# Mutating a nanobody against Ureaplasma UreE

The target is the UreE urease accessory N-terminal domain-containing protein from Ureaplasma.

Target sequence: MIYKEIVRNIIKHPLILPDGKHYHLHKILTSKDELRKGEVTLVAENGKEYTVDLSAFVDLLVDGDCIFDDNHSLVALYFDDAK

Starting nanobody: AVQLQASGGGFVQPGGSLRLSCAASGFTSSTAAMGWFRQAPGKEREFVSAIYWRIGVPYYADSVKGRFTISRDNSKNTVYLQMNSLRAEDTATYYCARSNSYDVADALSVDGYDVWGQGTQVTVSS

Computed backbone of the complex, before any changes:
Amino acid sequence: MIYKEIVRNIIKHPLILPDGKHYHLHKILTSKDELRKGEVTLVAENGKEYTVDLSAFVDLLVDGDCIFDDNHSLVALYFDDAK
Amino acid sequence: AVQLQASGGGFVQPGGSLRLSCAASGFTSSTAAMGWFRQAPGKEREFVSAIYWRIGVPYYADSVKGRFTISRDNSKNTVYLQMNSLRAEDTATYYCARSNSYDVADALSVDGYDVWGQGTQVTVSS
């Protein structure tokens, strides 16, 4: 599966969970230069691989942008400093 | 400039263990992954293991899974390869390398690495 869109941002809109609910957040560390290449396979902190193609709007991406939310797990992009 | 120094090689009997170290100096910017590769005489350099530097996620060639463990110490800019249950076919020069690509395909390929150490010899023989 190729992830092509952002479903939420967990930093700008933190989840306020009802009693007894929780989410597992898994971070992907990458760079905007990598995402500008088009389709790329990245690895998250849980060791799972995600193939993404976000090149159409990479300049709008920010830390905490989630590519996946199944009501249990969130997978979010975090960007390395590109100085 | 980034420089890598691999060490810890040596002569060991089959079934033995060695621990390789790769110390990095001159780190100046983002390192995505560190890798170990090996080359036996007359053969091409081949992938052994890699670790994503910041998140600690490891990868292994099938031939070494369960026997080798990669780890890193970010405070010392050092990557380690613990090699257990060594076999004659593990005999090779072992090279450490650095990649600045976050693409998993690059982490598993010689071509994805832009800085290389000189290597350390591992010889497994009875």

Every structure and every change in binding described here is a computer prediction, with nothing measured in the lab.

## CDR3, its neighboring loops and the target strand at Thr41

The first mutant is Val104Thr, in the nanobody's CDR3 (numbering is sequential along each chain, not by an antibody scheme). Val104 makes a backbone-to-backbone hydrogen bond with target Thr41 and rests against Thr41, Leu42 and Glu49. Computed binding goes down sharply, and the mutant has no reliable placement on the target. Threonine is nearly the shape of valine, so the likely problem is a polar hydroxyl where a methyl group used to fit.

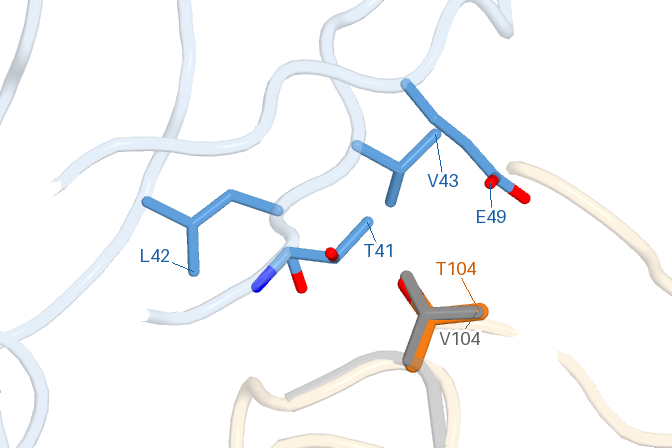
Val104Thr, overlaid on the parent's pose near target Thr41, Leu42, Val43 and Glu49, with the old side chain gray, the new one orange and target residues blue. Each close-up shows one of several predicted models, with close polar atoms joined by dashes; the description keeps to bonds found in a majority of the models.

The next mutant combines Ser30Arg, Tyr52Pro, Tyr59Trp and Tyr102Arg. Ser30 has no stable contact, Tyr52 lies against target Val43, and Tyr59 hydrogen-bonds to target Glu49. Tyr102 covers target Leu29, Thr30, Ser31 and Glu34, with a hydrogen bond to Asp80 and another from its backbone to Glu34. The mutant ranks far worse and yields no convincing complex. Losing three contacting tyrosines is a plausible cause, but the blame cannot be divided up.

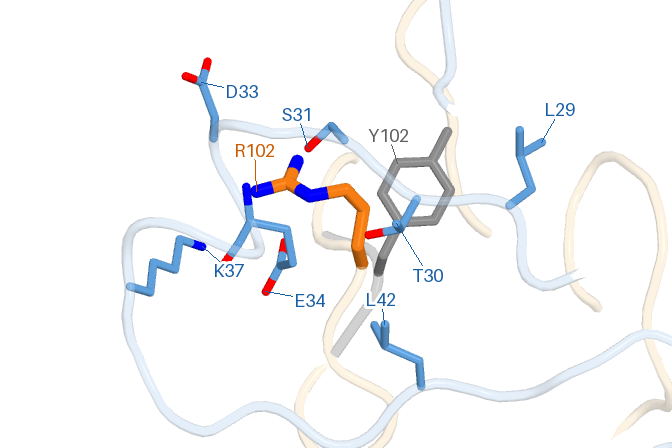
Tyr102Arg, overlaid on the parent's pose, with target residues including Leu29, Thr30, Ser31 and Glu34.

Asp103Asn changes a residue that touches target Val40 and holds its negative charge near target Glu34. Predicted binding is improved, and this mutant becomes the parent sequence, the one on which further mutations are made. Asn103 keeps the Val40 contact, although nanobody Tyr102 no longer rests on Glu34. The gain probably comes from removing the repulsion between two carboxylates while keeping the side chain's shape.

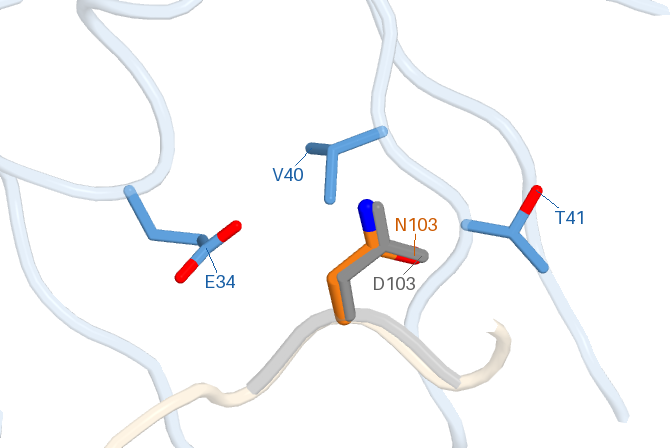
Asp103Asn beside target Glu34, Val40 and Thr41.

Val104Phe puts an aromatic ring in place of the valine, which in this parent touches target Thr41, Leu42 and Val43. The modelled interaction gets much weaker, with no dependable pose. The backbone here lies close enough to the target to hydrogen-bond with it, which may leave little room for a ring.

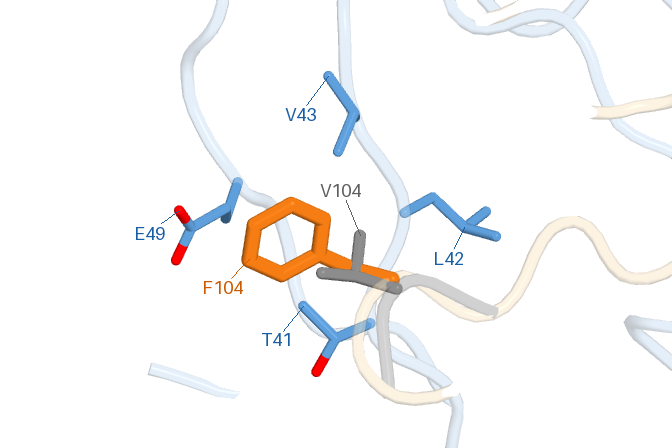
Val104Phe with target Thr41, Leu42, Val43 and Glu49.

Tyr52Ser, Tyr102Lys, Asn103Gln and Val104Leu come together. The old residues meet the target at Val43, the Leu29 to Ser31 stretch, Val40 and the Thr41 to Val43 stretch, respectively. Predicted binding is greatly reduced, and the new contacts are too uncertain to read. Altering three consecutive CDR3 contacts may spoil the loop's fit, though the effect of any one mutation is hidden.

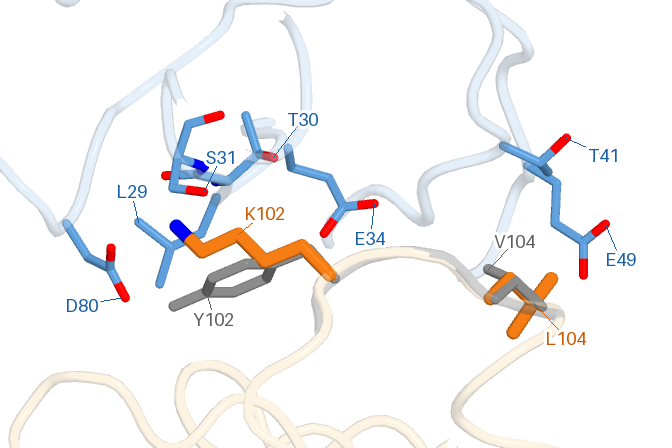
Tyr102Lys and Val104Leu, overlaid on the parent's pose, with target residues including Leu29, Glu34, Thr41 and Asp80.

## The rim of the interface

Leu108Lys replaces a CDR3 leucine that has no lasting contact with the target. Predicted binding is essentially unchanged, so the parent sequence stays. The lysine finds no steady partner either, which probably explains why the added charge matters so little.

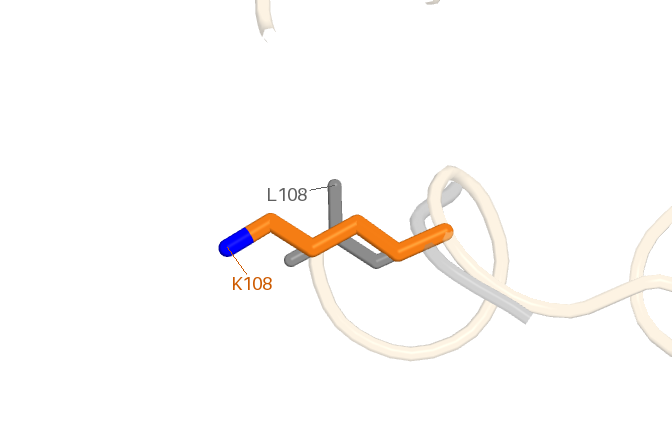
Leu108Lys, with no target residue near enough to draw.

The next mutant carries Ala32Pro and Ala33Val in CDR1, Val57Ile in CDR2 and Ser99Thr in CDR3. Of the old residues, only Val57 consistently touches the target, at Val43, Glu45 and Gly47. Computed binding goes up, and all four mutations join the parent sequence.

Ile57 touches only Gly47. Elsewhere, Tyr102 settles back onto target Glu34 and stops leaning on Asp80 while keeping that hydrogen bond, and Val104 regains target Glu49. Proline and beta-branched residues restrict backbone motion and might steady the loops, but no single mutation can be credited.

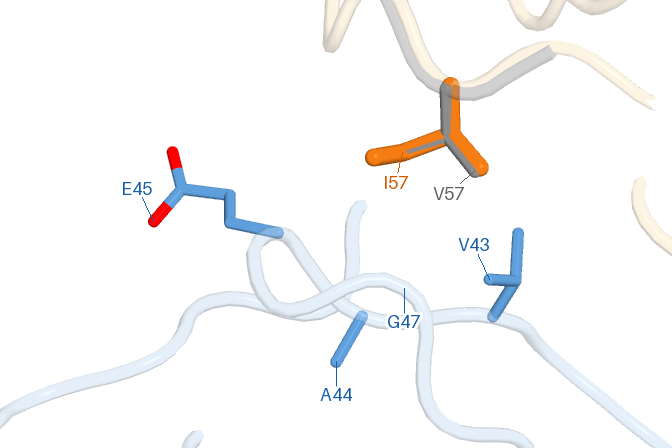
Val57Ile near target Val43, Ala44, Glu45 and Gly47.

Leu108Lys is now made in the new parent, where the leucine still sits clear of the target. It ranks about the same and is not kept. Lys108 just grazes target Glu49, and nanobody Ile55 picks up target Leu29. Such a glancing encounter of opposite charges seems to be worth little.

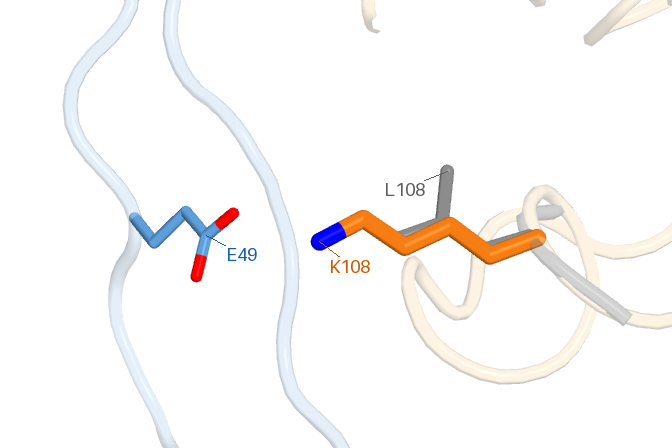
Leu108Lys and target Glu49.

## Contacts around target Glu34, Glu49 and Asp80

Ile57Tyr, Ser101Asp, Tyr102Phe and Asn103Pro are tested as a group. In the parent, Ile57 touches target Gly47, Ser101 hydrogen-bonds to target Glu34, Tyr102 bonds to both Glu34 and Asp80, and Asn103 sits on target Val40. The modelled interaction gets far weaker, and no clear pose emerges. There are several suspects: aspartate may repel Glu34, phenylalanine lacks tyrosine's hydroxyl, and proline may distort the loop.

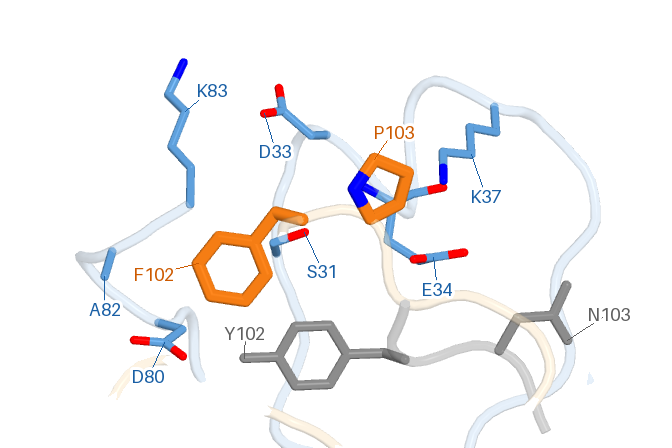
Tyr102Phe and Asn103Pro, overlaid on the parent's pose, with target residues including Ser31, Glu34, Lys37 and Asp80.

Val104Trp changes the valine lying against target Thr41, Leu42 and Glu49. Computed binding drops steeply, leaving the nanobody without a well-defined position. As with phenylalanine, the side chain is probably too bulky for a spot so close to the strand.

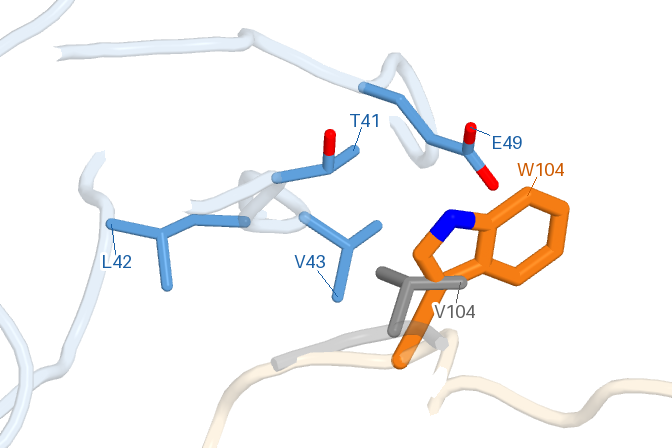
Val104Trp, overlaid on the parent's pose, with target Thr41, Leu42, Val43 and Glu49.

Tyr59Trp, earlier part of a group, is now made alone. This CDR2 tyrosine contacts target Val43 and Glu49 and hydrogen-bonds to the latter. The mutant ranks far worse and has no trustworthy pose. Being aromatic is apparently not enough: tryptophan is larger and lacks the hydroxyl that suits a carboxylate, and either difference could matter.

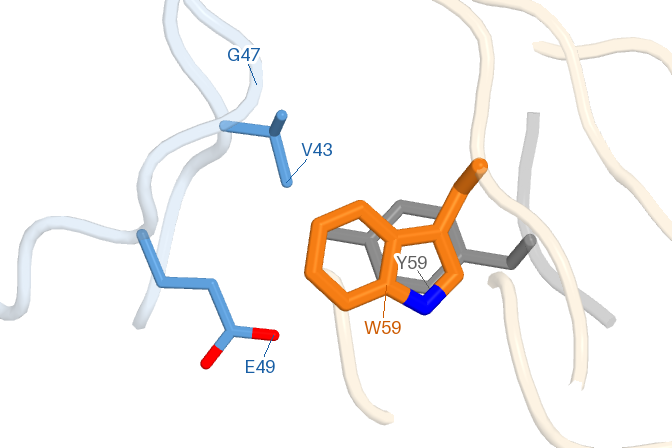
Tyr59Trp with target Val43, Gly47 and Glu49.

Val104His offers a smaller, polar ring to the valine's target neighbors, Thr41, Leu42 and Glu49. Predicted binding is strongly reduced, again without a settled complex. Histidine is both larger and more polar than valine, so the result fits a site that prefers a compact hydrocarbon.

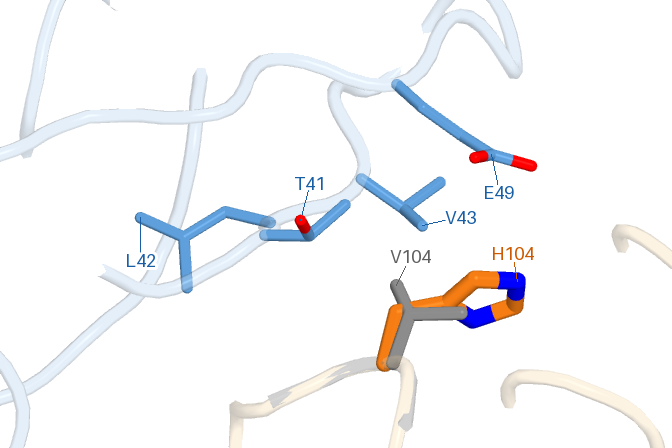
Val104His with target Thr41, Leu42, Val43 and Glu49.

Arg54Met changes a CDR2 arginine that lies on target Leu29 and forms a salt bridge with target Asp80. Computed binding holds about level, and the parent keeps its arginine. Met54 preserves the Leu29 contact without the salt bridge. The charge pair may therefore add little, or methionine's nonpolar contact may make up for it.

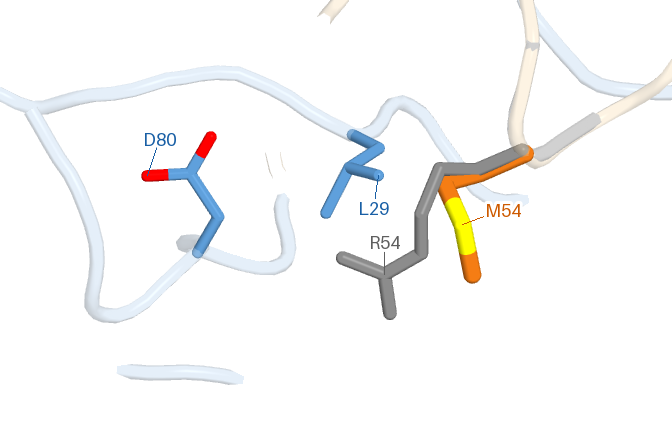
Arg54Met with target Leu29 and Asp80.

Tyr102Lys, on its own this time, replaces the ring that spans target Leu29, Thr30, Ser31 and Glu34 and hydrogen-bonds to Asp80. The modelled interaction becomes much weaker, and the mutant cannot be placed with any certainty. Lysine might seem a good match for two acidic neighbors, but a thin, flexible chain probably cannot replace the broad surface of the ring.

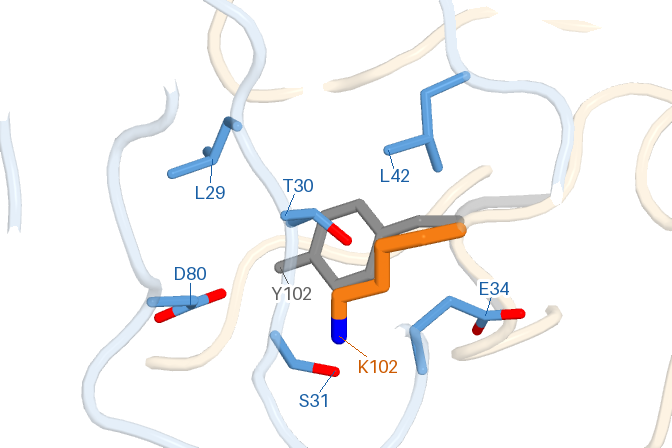
Tyr102Lys, overlaid on the parent's pose, with target Leu29, Thr30, Ser31, Glu34, Leu42 and Asp80.

## CDR2 and CDR1 near target Leu29 and Asp80

Trp53Val alters a CDR2 residue that makes no consistent contact with the target. Predicted binding is improved, and the mutation enters the parent sequence. Val53 also stays off the target, but nearby Ile55 gains a contact with target Leu29. The smaller residue may let the loop settle differently. Contacts alone do not explain the gain, since the same Leu29 contact appears with Leu108Lys to no benefit.

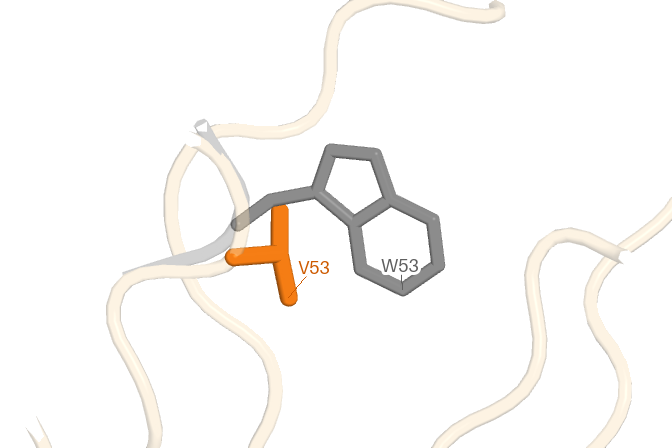
Trp53Val, with no target residue within drawing range.

Ile55Val trims one carbon from a side chain that touches target Leu29, Val43 and Glu45. Computed binding goes down, so isoleucine stays. Val55 keeps Leu29 and Glu45 but loses Val43, which nanobody Ile57 now touches. The longer side chain seems better able to bridge the two hydrophobic target residues.

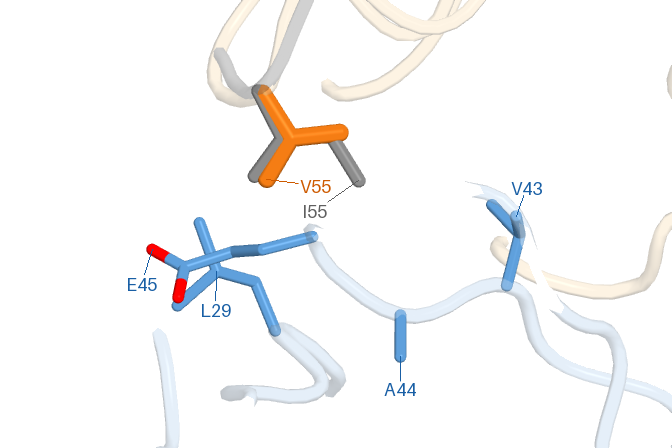
Ile55Val with target Leu29, Val43, Ala44 and Glu45.

Ser30Trp changes a CDR1 serine that, in the current parent, hydrogen-bonds to target Asp80. The mutant ranks about level with the parent and is not carried forward. Trp30 lies against Asp80 without the hydrogen bond, which suggests a roughly even trade at a position with room to spare.

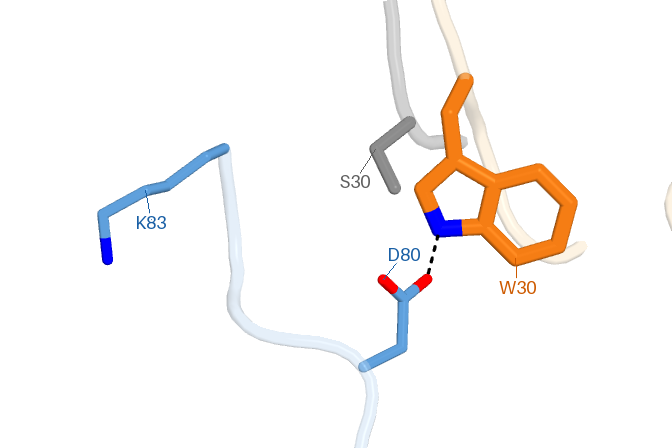
Ser30Trp with target Asp80 and Lys83.

## The whole interface

The best design is the parent sequence carrying Ala32Pro, Ala33Val, Trp53Val, Val57Ile, Ser99Thr and Asp103Asn. It ranks far better than the starting nanobody, and its interface is predicted with confidence.

Final sequence: AVQLQASGGGFVQPGGSLRLSCAASGFTSSTPVMGWFRQAPGKEREFVSAIYVRIGIPYYADSVKGRFTISRDNSKNTVYLQMNSLRAEDTATYYCARTNSYNVADALSVDGYDVWGQGTQVTVSS

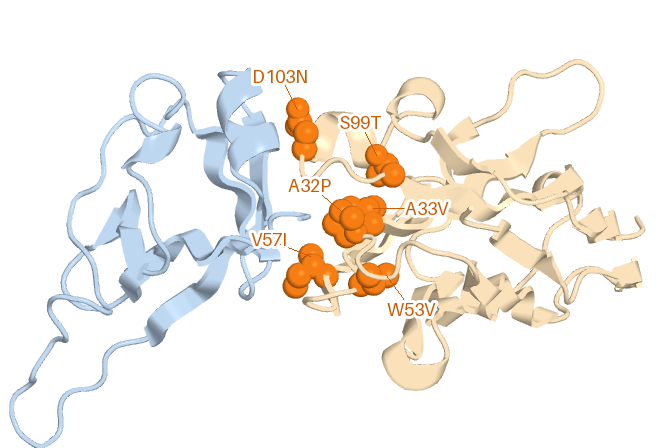
The final complex, with the target pale blue, the nanobody pale orange and side chains that differ from the start as orange spheres.

The predictions favor a binder that holds CDR3 against the target strand from Val40 to Val43. Nanobody position 104 does best with compact, nonpolar valine, its backbone bonded to target Thr41. At 103, neutral asparagine is preferred to aspartate, and in the final design it also hydrogen-bonds to the Thr41 backbone. Position 102 favors tyrosine, which covers target Leu29 to Ser31 and reaches Asp80.

In CDR2, the predictions favor tyrosine at 59, bonded to target Glu49, and isoleucine at 55, spanning target Leu29 and Val43. Valine is preferred to tryptophan at 53, even without a direct contact. Positions 30, 54 and 108 tolerate the one substitution tried at each.

The changes to avoid are rings or polar groups at 104, lysine at 102, tryptophan at 59, a shorter side chain at 55, and a negative charge at 103 beside target Glu34.